Nanobody design against a Lokiarchaeota TrmB-domain protein

A helix-borne glutamate stands out in this site, a negative charge between a proline-containing loop and a leucine, with a strand patch of valine and aromatic residues nearby. The target is a transcription regulator TrmB N-terminal domain-containing protein from Candidatus Lokiarchaeota archaeon, and the binder is a 124-residue nanobody. Every structure and binding effect described here is computed, not measured.

Target sequence: MQQDLRSFSYKGRGSFEPNVDIKEFLFQIIEKSGPITRGEIKELTNIPRTTIYDTIVKLILMKKIKKFTVSNKKRGRPKVYYKIIK

Starting nanobody: QVQLQESGGGLVQAGGSLRLSCAASEHTDNFNQLGWFRQAPGKEREFVAAIRRIDGRTYYADSVKGRFTISRDNAKRTQYLQMSSLKPEDTAVYYCAARVGYLFSSDPDDYDYWGQGTQVTVSS

Numbering runs sequentially along each chain, without an antibody scheme. At the start, CDR3 supplies most of the interface: Arg99 forms a salt bridge with that glutamate, target Glu40, Val100 rests on target Pro35, Phe68, Val70 and Tyr81, and Tyr102 and Leu103 lie against the helices. All mutations are in the binder. Each mutant is made from and compared with the parent, the best design so far, and replaces it only where stated.

Mutant 1. Tyr102→Gln in CDR3 increases predicted affinity and is kept. The tyrosine lies on target Ser33, Ile36 and Leu44, whereas glutamine stays against Ser33 and hydrogen-bonds to the Lys32 backbone, its own main chain bonding to that of Pro35. The pose shifts: some CDR1 and CDR2 hydrogen bonds disappear, while binder Leu103, Asp112 and Tyr113 gain target Ile36, Tyr81 and Val70, respectively. An amide plausibly suits this stretch of backbone, though the shift may also contribute.

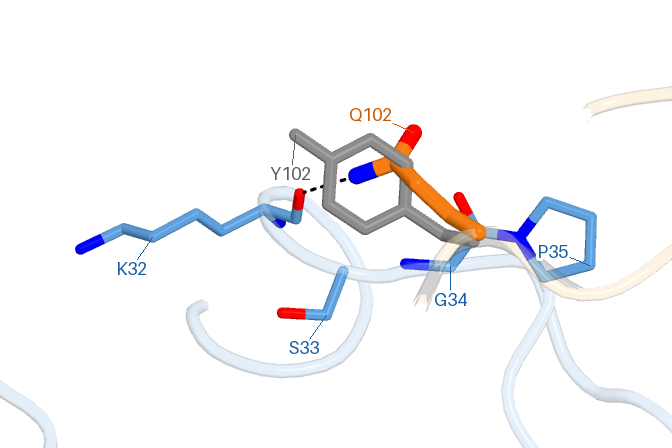
Tyr102→Gln by target Lys32 to Pro35, the old binder laid onto the new pose, with the old side chain gray, the new one orange and target residues blue. Only one of the repeated predictions is pictured each time, with dashes for its possible hydrogen bonds; some don't hold up in repeat predictions, and the text doesn't count them.

Mutant 2. With Leu103→Phe in CDR3, predicted affinity decreases sharply. Leucine nestles among target Ser33, Ile36, Glu40 and Leu44, and the mutant cannot be placed reliably. The rigid ring may be too large for this spot.

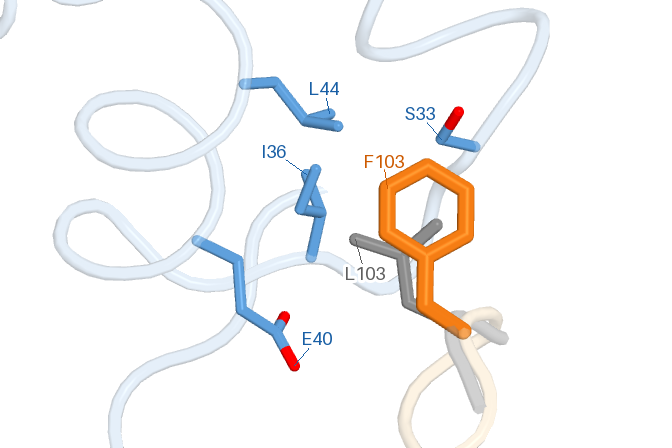
Leu103→Phe laid onto the parent's pose, with target Ser33, Ile36, Glu40 and Leu44.

Mutant 3. Asn30→Ile in CDR1 leaves predicted affinity about the same. Asparagine only grazes target Lys83 and isoleucine has no lasting partner, so little seems to be at stake.

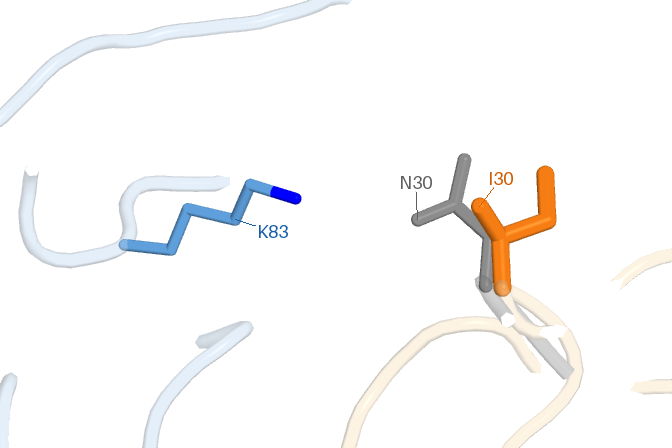
Asn30→Ile near target Lys83.

Mutant 4. Leu103→Arg makes the nanobody less likely to bind, by the model. No dependable pose emerges, but a long, charged side chain is probably a poor match for the nonpolar target Ile36 and Leu44 that leucine covers, even with Glu40 close by.

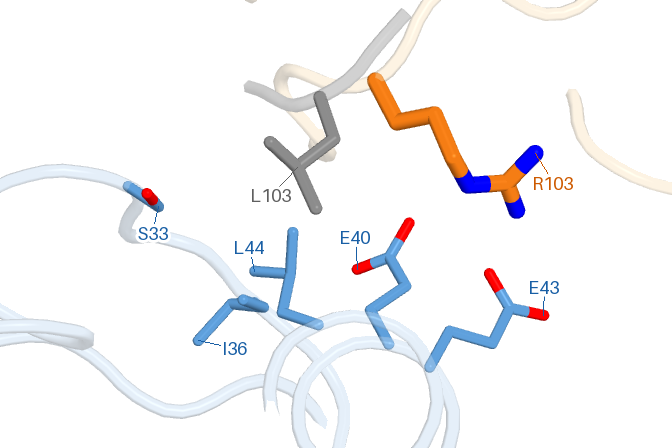
Leu103→Arg with target Ser33, Ile36, Glu40, Glu43 and Leu44.

Mutant 5. Gln102→Leu decreases predicted affinity and leaves the pose uncertain. A leucine side chain cannot hydrogen-bond to the target Lys32 backbone, and the result suggests that this position prefers a polar group.

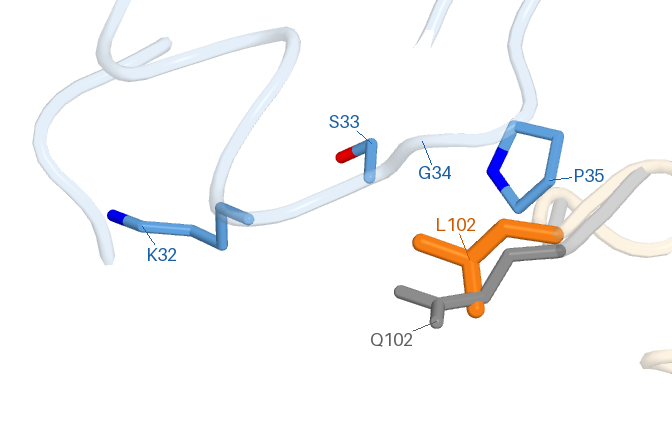
Gln102→Leu laid onto the parent's pose, beside target Lys32 to Pro35.

Mutant 6. Arg99→Tyr, Tyr111→Phe and Asp112→Asn, all in CDR3, together decrease predicted affinity greatly. In the parent, Arg99 and Asp112 form salt bridges with target Glu40 and Lys79, respectively, while Tyr111 merely brushes Lys79. Removing both charges is a plausible cause, but the mutant has no trustworthy pose and the three effects cannot be separated.

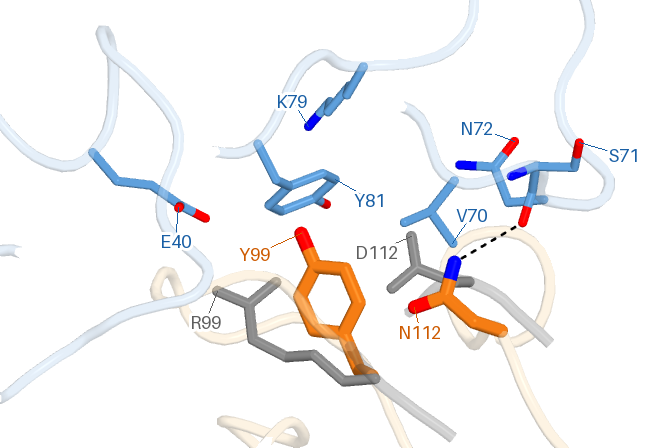
Asp112→Asn and Arg99→Tyr with target Glu40, Val70, Lys79 and Tyr81.

Mutant 7. Carrying Gly101→His, Asp112→Tyr and Tyr113→Asp in CDR3, the nanobody is far less likely to bind, by the model. Its placement is unresolved. The mutations add bulk where glycine skims target Pro35 and Tyr81, remove the aspartate paired with Lys79, and put a charge where tyrosine rests on Val70. Any of these could be responsible.

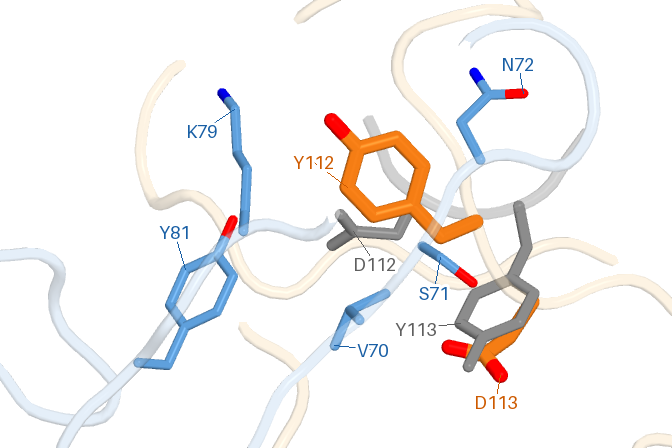
Asp112→Tyr and Tyr113→Asp with target Val70, Asn72, Lys79 and Tyr81.

Mutant 8. With Asn32→Tyr in CDR1, predicted affinity increases, giving a new parent. Asparagine hardly reaches target Pro35, but tyrosine packs against it, and binder Asp112 gains a salt bridge with target Arg75. Aromatic rings pair well with proline, which probably explains the gain.

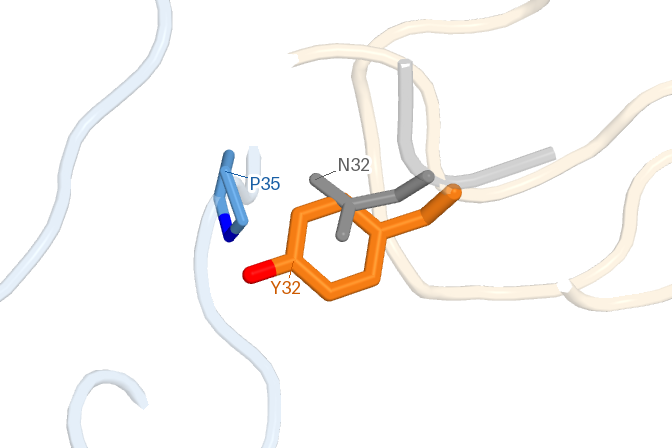
Asn32→Tyr beside target Pro35.

Mutant 9. Leu103→Arg, now on the Tyr32 parent, decreases predicted affinity steeply. Leucine here touches target Met1 as well as Ser33, Ile36, Glu40 and Leu44, and the arginine mutant again finds no convincing pose. This reinforces the inference that the spot favors a compact, nonpolar side chain.

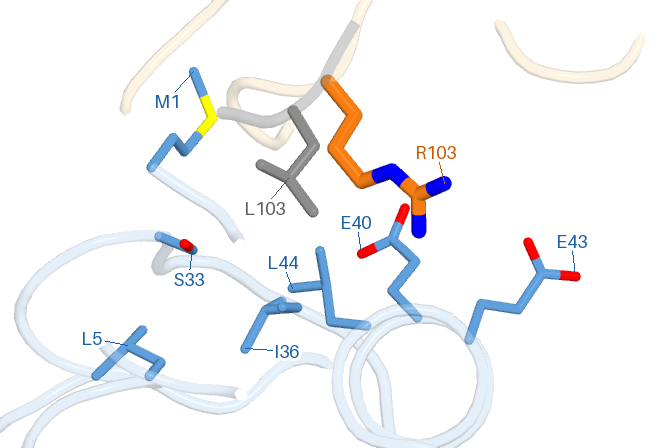
Leu103→Arg with target Met1, Leu5, Ser33, Ile36, Glu40 and Leu44.

Mutant 10. Combining Arg57→Thr in CDR2 with Phe104→Trp and Asp112→Val in CDR3 decreases predicted affinity. The first two replace glancing contacts with target Met1: threonine meets target Gln2, and tryptophan has no stable partner. Valine keeps target Val70 but loses the aspartate's salt bridges to Arg75 and Lys79 and its hydrogen bonds to Asn72 and Tyr81. That is the likeliest cost, though it is not isolated, and binder Asp110 takes over the Lys79 bridge.

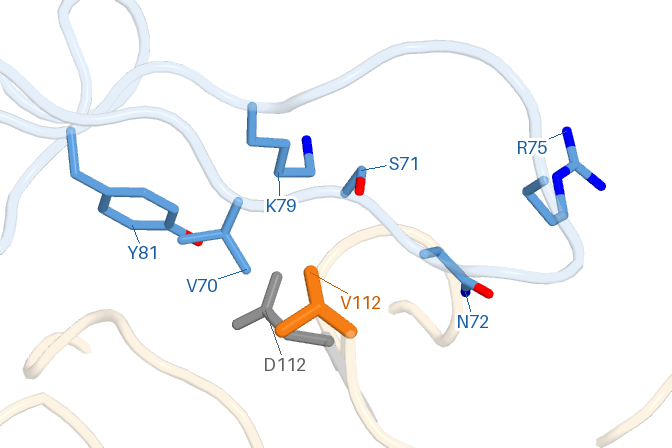
Asp112→Val with target Val70, Asn72, Arg75, Lys79 and Tyr81.

Mutant 11. Arg57→Ile, Val100→His and Gln102→Asn leave predicted affinity essentially unchanged. Isoleucine makes no persistent contact, and histidine retains target Phe68, Val70 and Tyr81 but not Pro35. Asparagine preserves the main-chain bond to target Pro35 while giving up hydrogen bonds to Lys32 and Gly34. A few contacts elsewhere also lapse, so the contacts do not readily explain the neutral result.

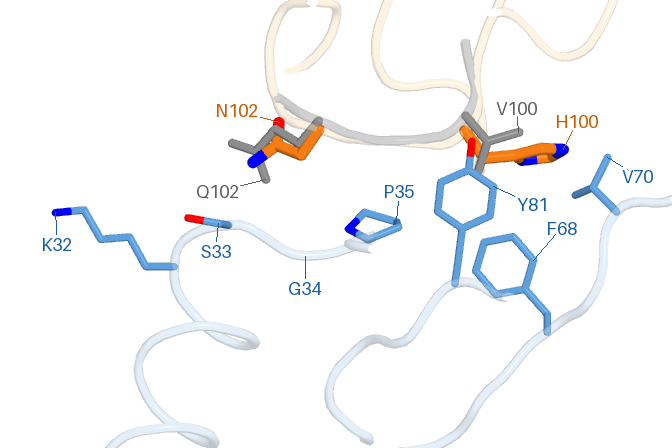
Gln102→Asn and Val100→His with target Lys32 to Pro35, Phe68, Val70 and Tyr81.

Mutant 12. Gln33→Ile in CDR1, with Ser105→His and Ser106→Lys in CDR3, makes binding more likely, by the model, and all three are carried forward. None of the old residues holds a target contact. Of the new ones only histidine does, lying against target Glu40 and hydrogen-bonding to it, which may account for the gain without proving it. Meanwhile, target Arg75 switches from binder Asp112 to Asp109, and binder Arg99 loses a hydrogen bond to target Tyr81.

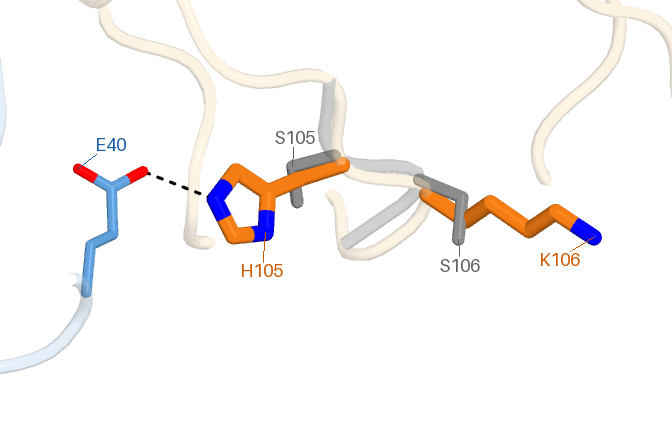
Ser105→His and Ser106→Lys with target Glu40.

Mutant 13. With Thr28→Leu in CDR1 and Asp55→Asn in CDR2, predicted affinity increases, and this mutant becomes the parent. Neither position engages the target consistently, before or after. Binder Arg99 regains its hydrogen bond to target Tyr81 and binder Asp109 loses target Arg75, an exchange that offers no clear explanation.

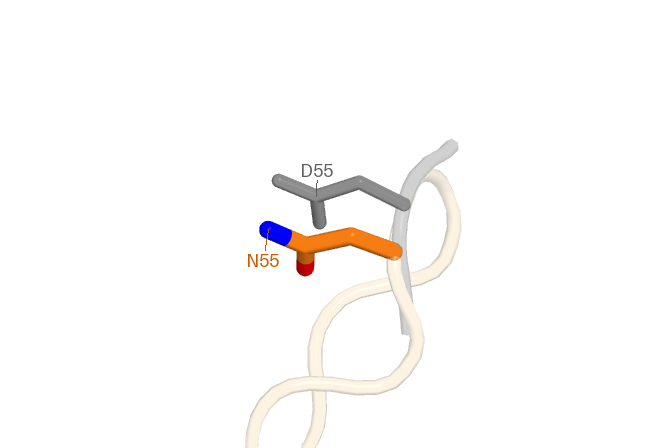
Asp55→Asn, with no target residue near enough to be drawn.

Mutant 14. Tyr32→Asn decreases predicted affinity. Packing on target Pro35 dwindles to a faint touch, mirroring mutant 8 and supporting the value of a ring here.

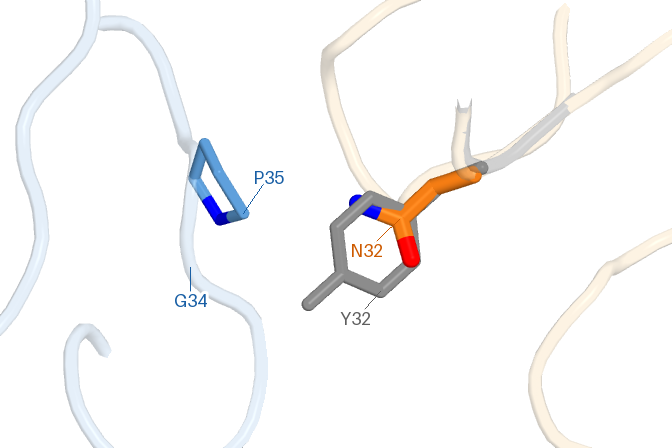
Tyr32→Asn beside target Gly34 and Pro35.

Mutant 15. Asp112→Leu makes the nanobody much less likely to bind, by the model. Leucine contacts target Val70 and Asn72 but forfeits the Lys79 salt bridge and the hydrogen bonds to Asn72 and Tyr81. Binder Arg99 and Gln102 also lose bonds, and new contacts from binder Asn30 do not compensate. As a single mutation, this is the clearest sign that the carboxylate matters.

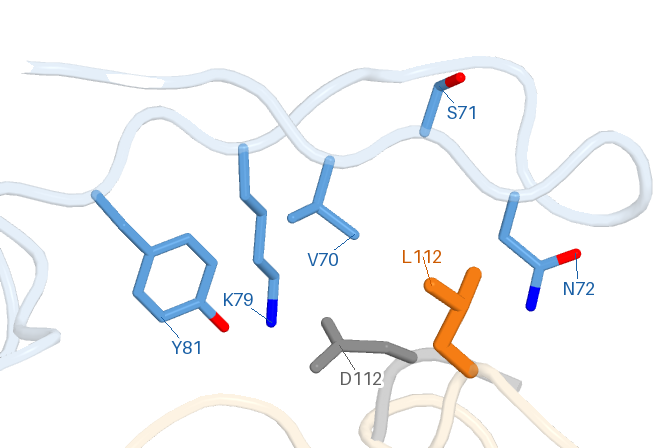
Asp112→Leu with target Val70, Asn72, Lys79 and Tyr81.

Mutant 16. Arg99→Val with Asp112→Ala brings a large decrease in predicted affinity, and no pose can be assigned with confidence. These small, nonpolar side chains cannot reproduce the salt bridges to target Glu40 and Lys79 or the hydrogen bonds to Tyr81. The share due to binder Arg99 is unknown, since Asp112 changes too.

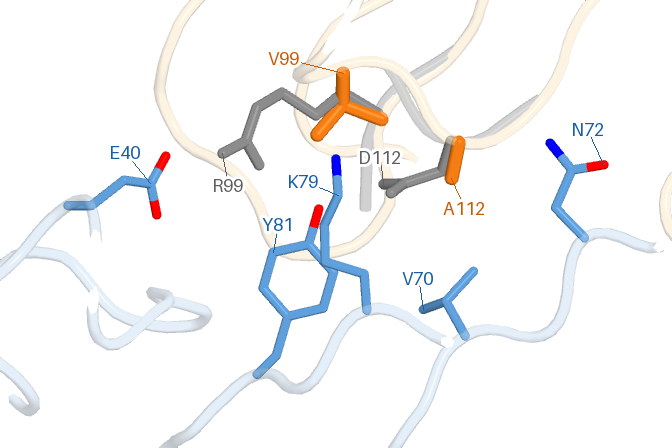
Asp112→Ala and Arg99→Val laid onto the parent's pose, with target Glu40, Val70, Lys79 and Tyr81.

Mutant 17. With His105→Phe, predicted affinity decreases markedly. Histidine's hold on target Glu40 is lost, and phenylalanine finds no regular partner. Binder Phe104 packs on that glutamate instead, binder Asp110 brings a like charge near it, and several other CDR3 contacts break. A ring without hydrogen-bonding groups appears insufficient.

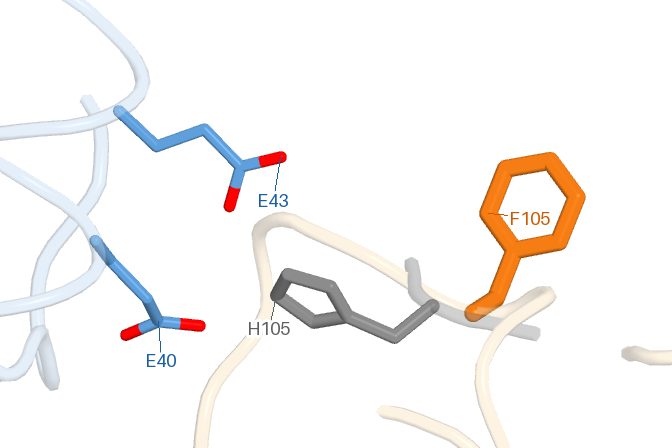
His105→Phe with target Glu40 and Glu43.

The best design overall is mutant 13, which carries Thr28→Leu, Asn32→Tyr, Gln33→Ile, Asp55→Asn, Tyr102→Gln, Ser105→His and Ser106→Lys. Its predicted affinity is far above that of the starting nanobody, and confidence in its modelled interface is moderate.

Final nanobody: QVQLQESGGGLVQAGGSLRLSCAASEHLDNFYILGWFRQAPGKEREFVAAIRRINGRTYYADSVKGRFTISRDNAKRTQYLQMSSLKPEDTAVYYCAARVGQLFHKDPDDYDYWGQGTQVTVSS

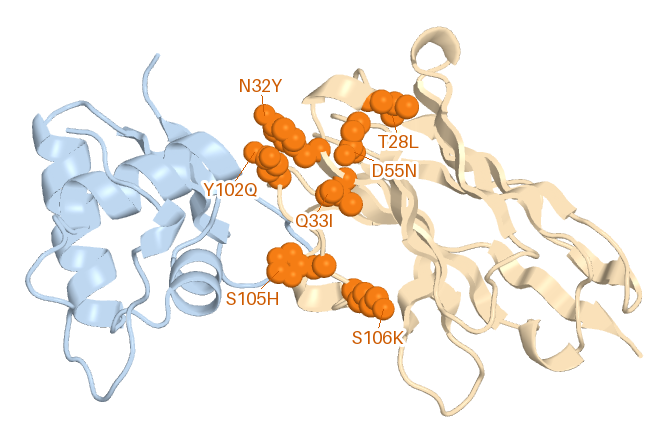
The final complex, with the target pale blue, the binder pale orange and side chains that differ from the start as orange spheres.

Against this target, the predictions favor a CDR3 that spans the helices and strands and matches their polar groups. On the strand side, they favor aspartate at binder position 112, facing target Lys79 and Tyr81, with binder Val100 and Tyr113 covering target Val70. On the helix side, they favor leucine at 103 against target Ile36 and a hydrogen-bonding histidine at 105 for target Glu40. Binder Arg99 also pairs with that glutamate, though it is never mutated alone. Along target Lys32 to Pro35, they favor an amide at 102, with glutamine best supported and asparagine tolerated in combination, and a tyrosine at binder position 32 against the proline. They disfavor removing the charge at 112, placing phenylalanine or arginine at 103, and substituting purely nonpolar side chains at 102 or 105.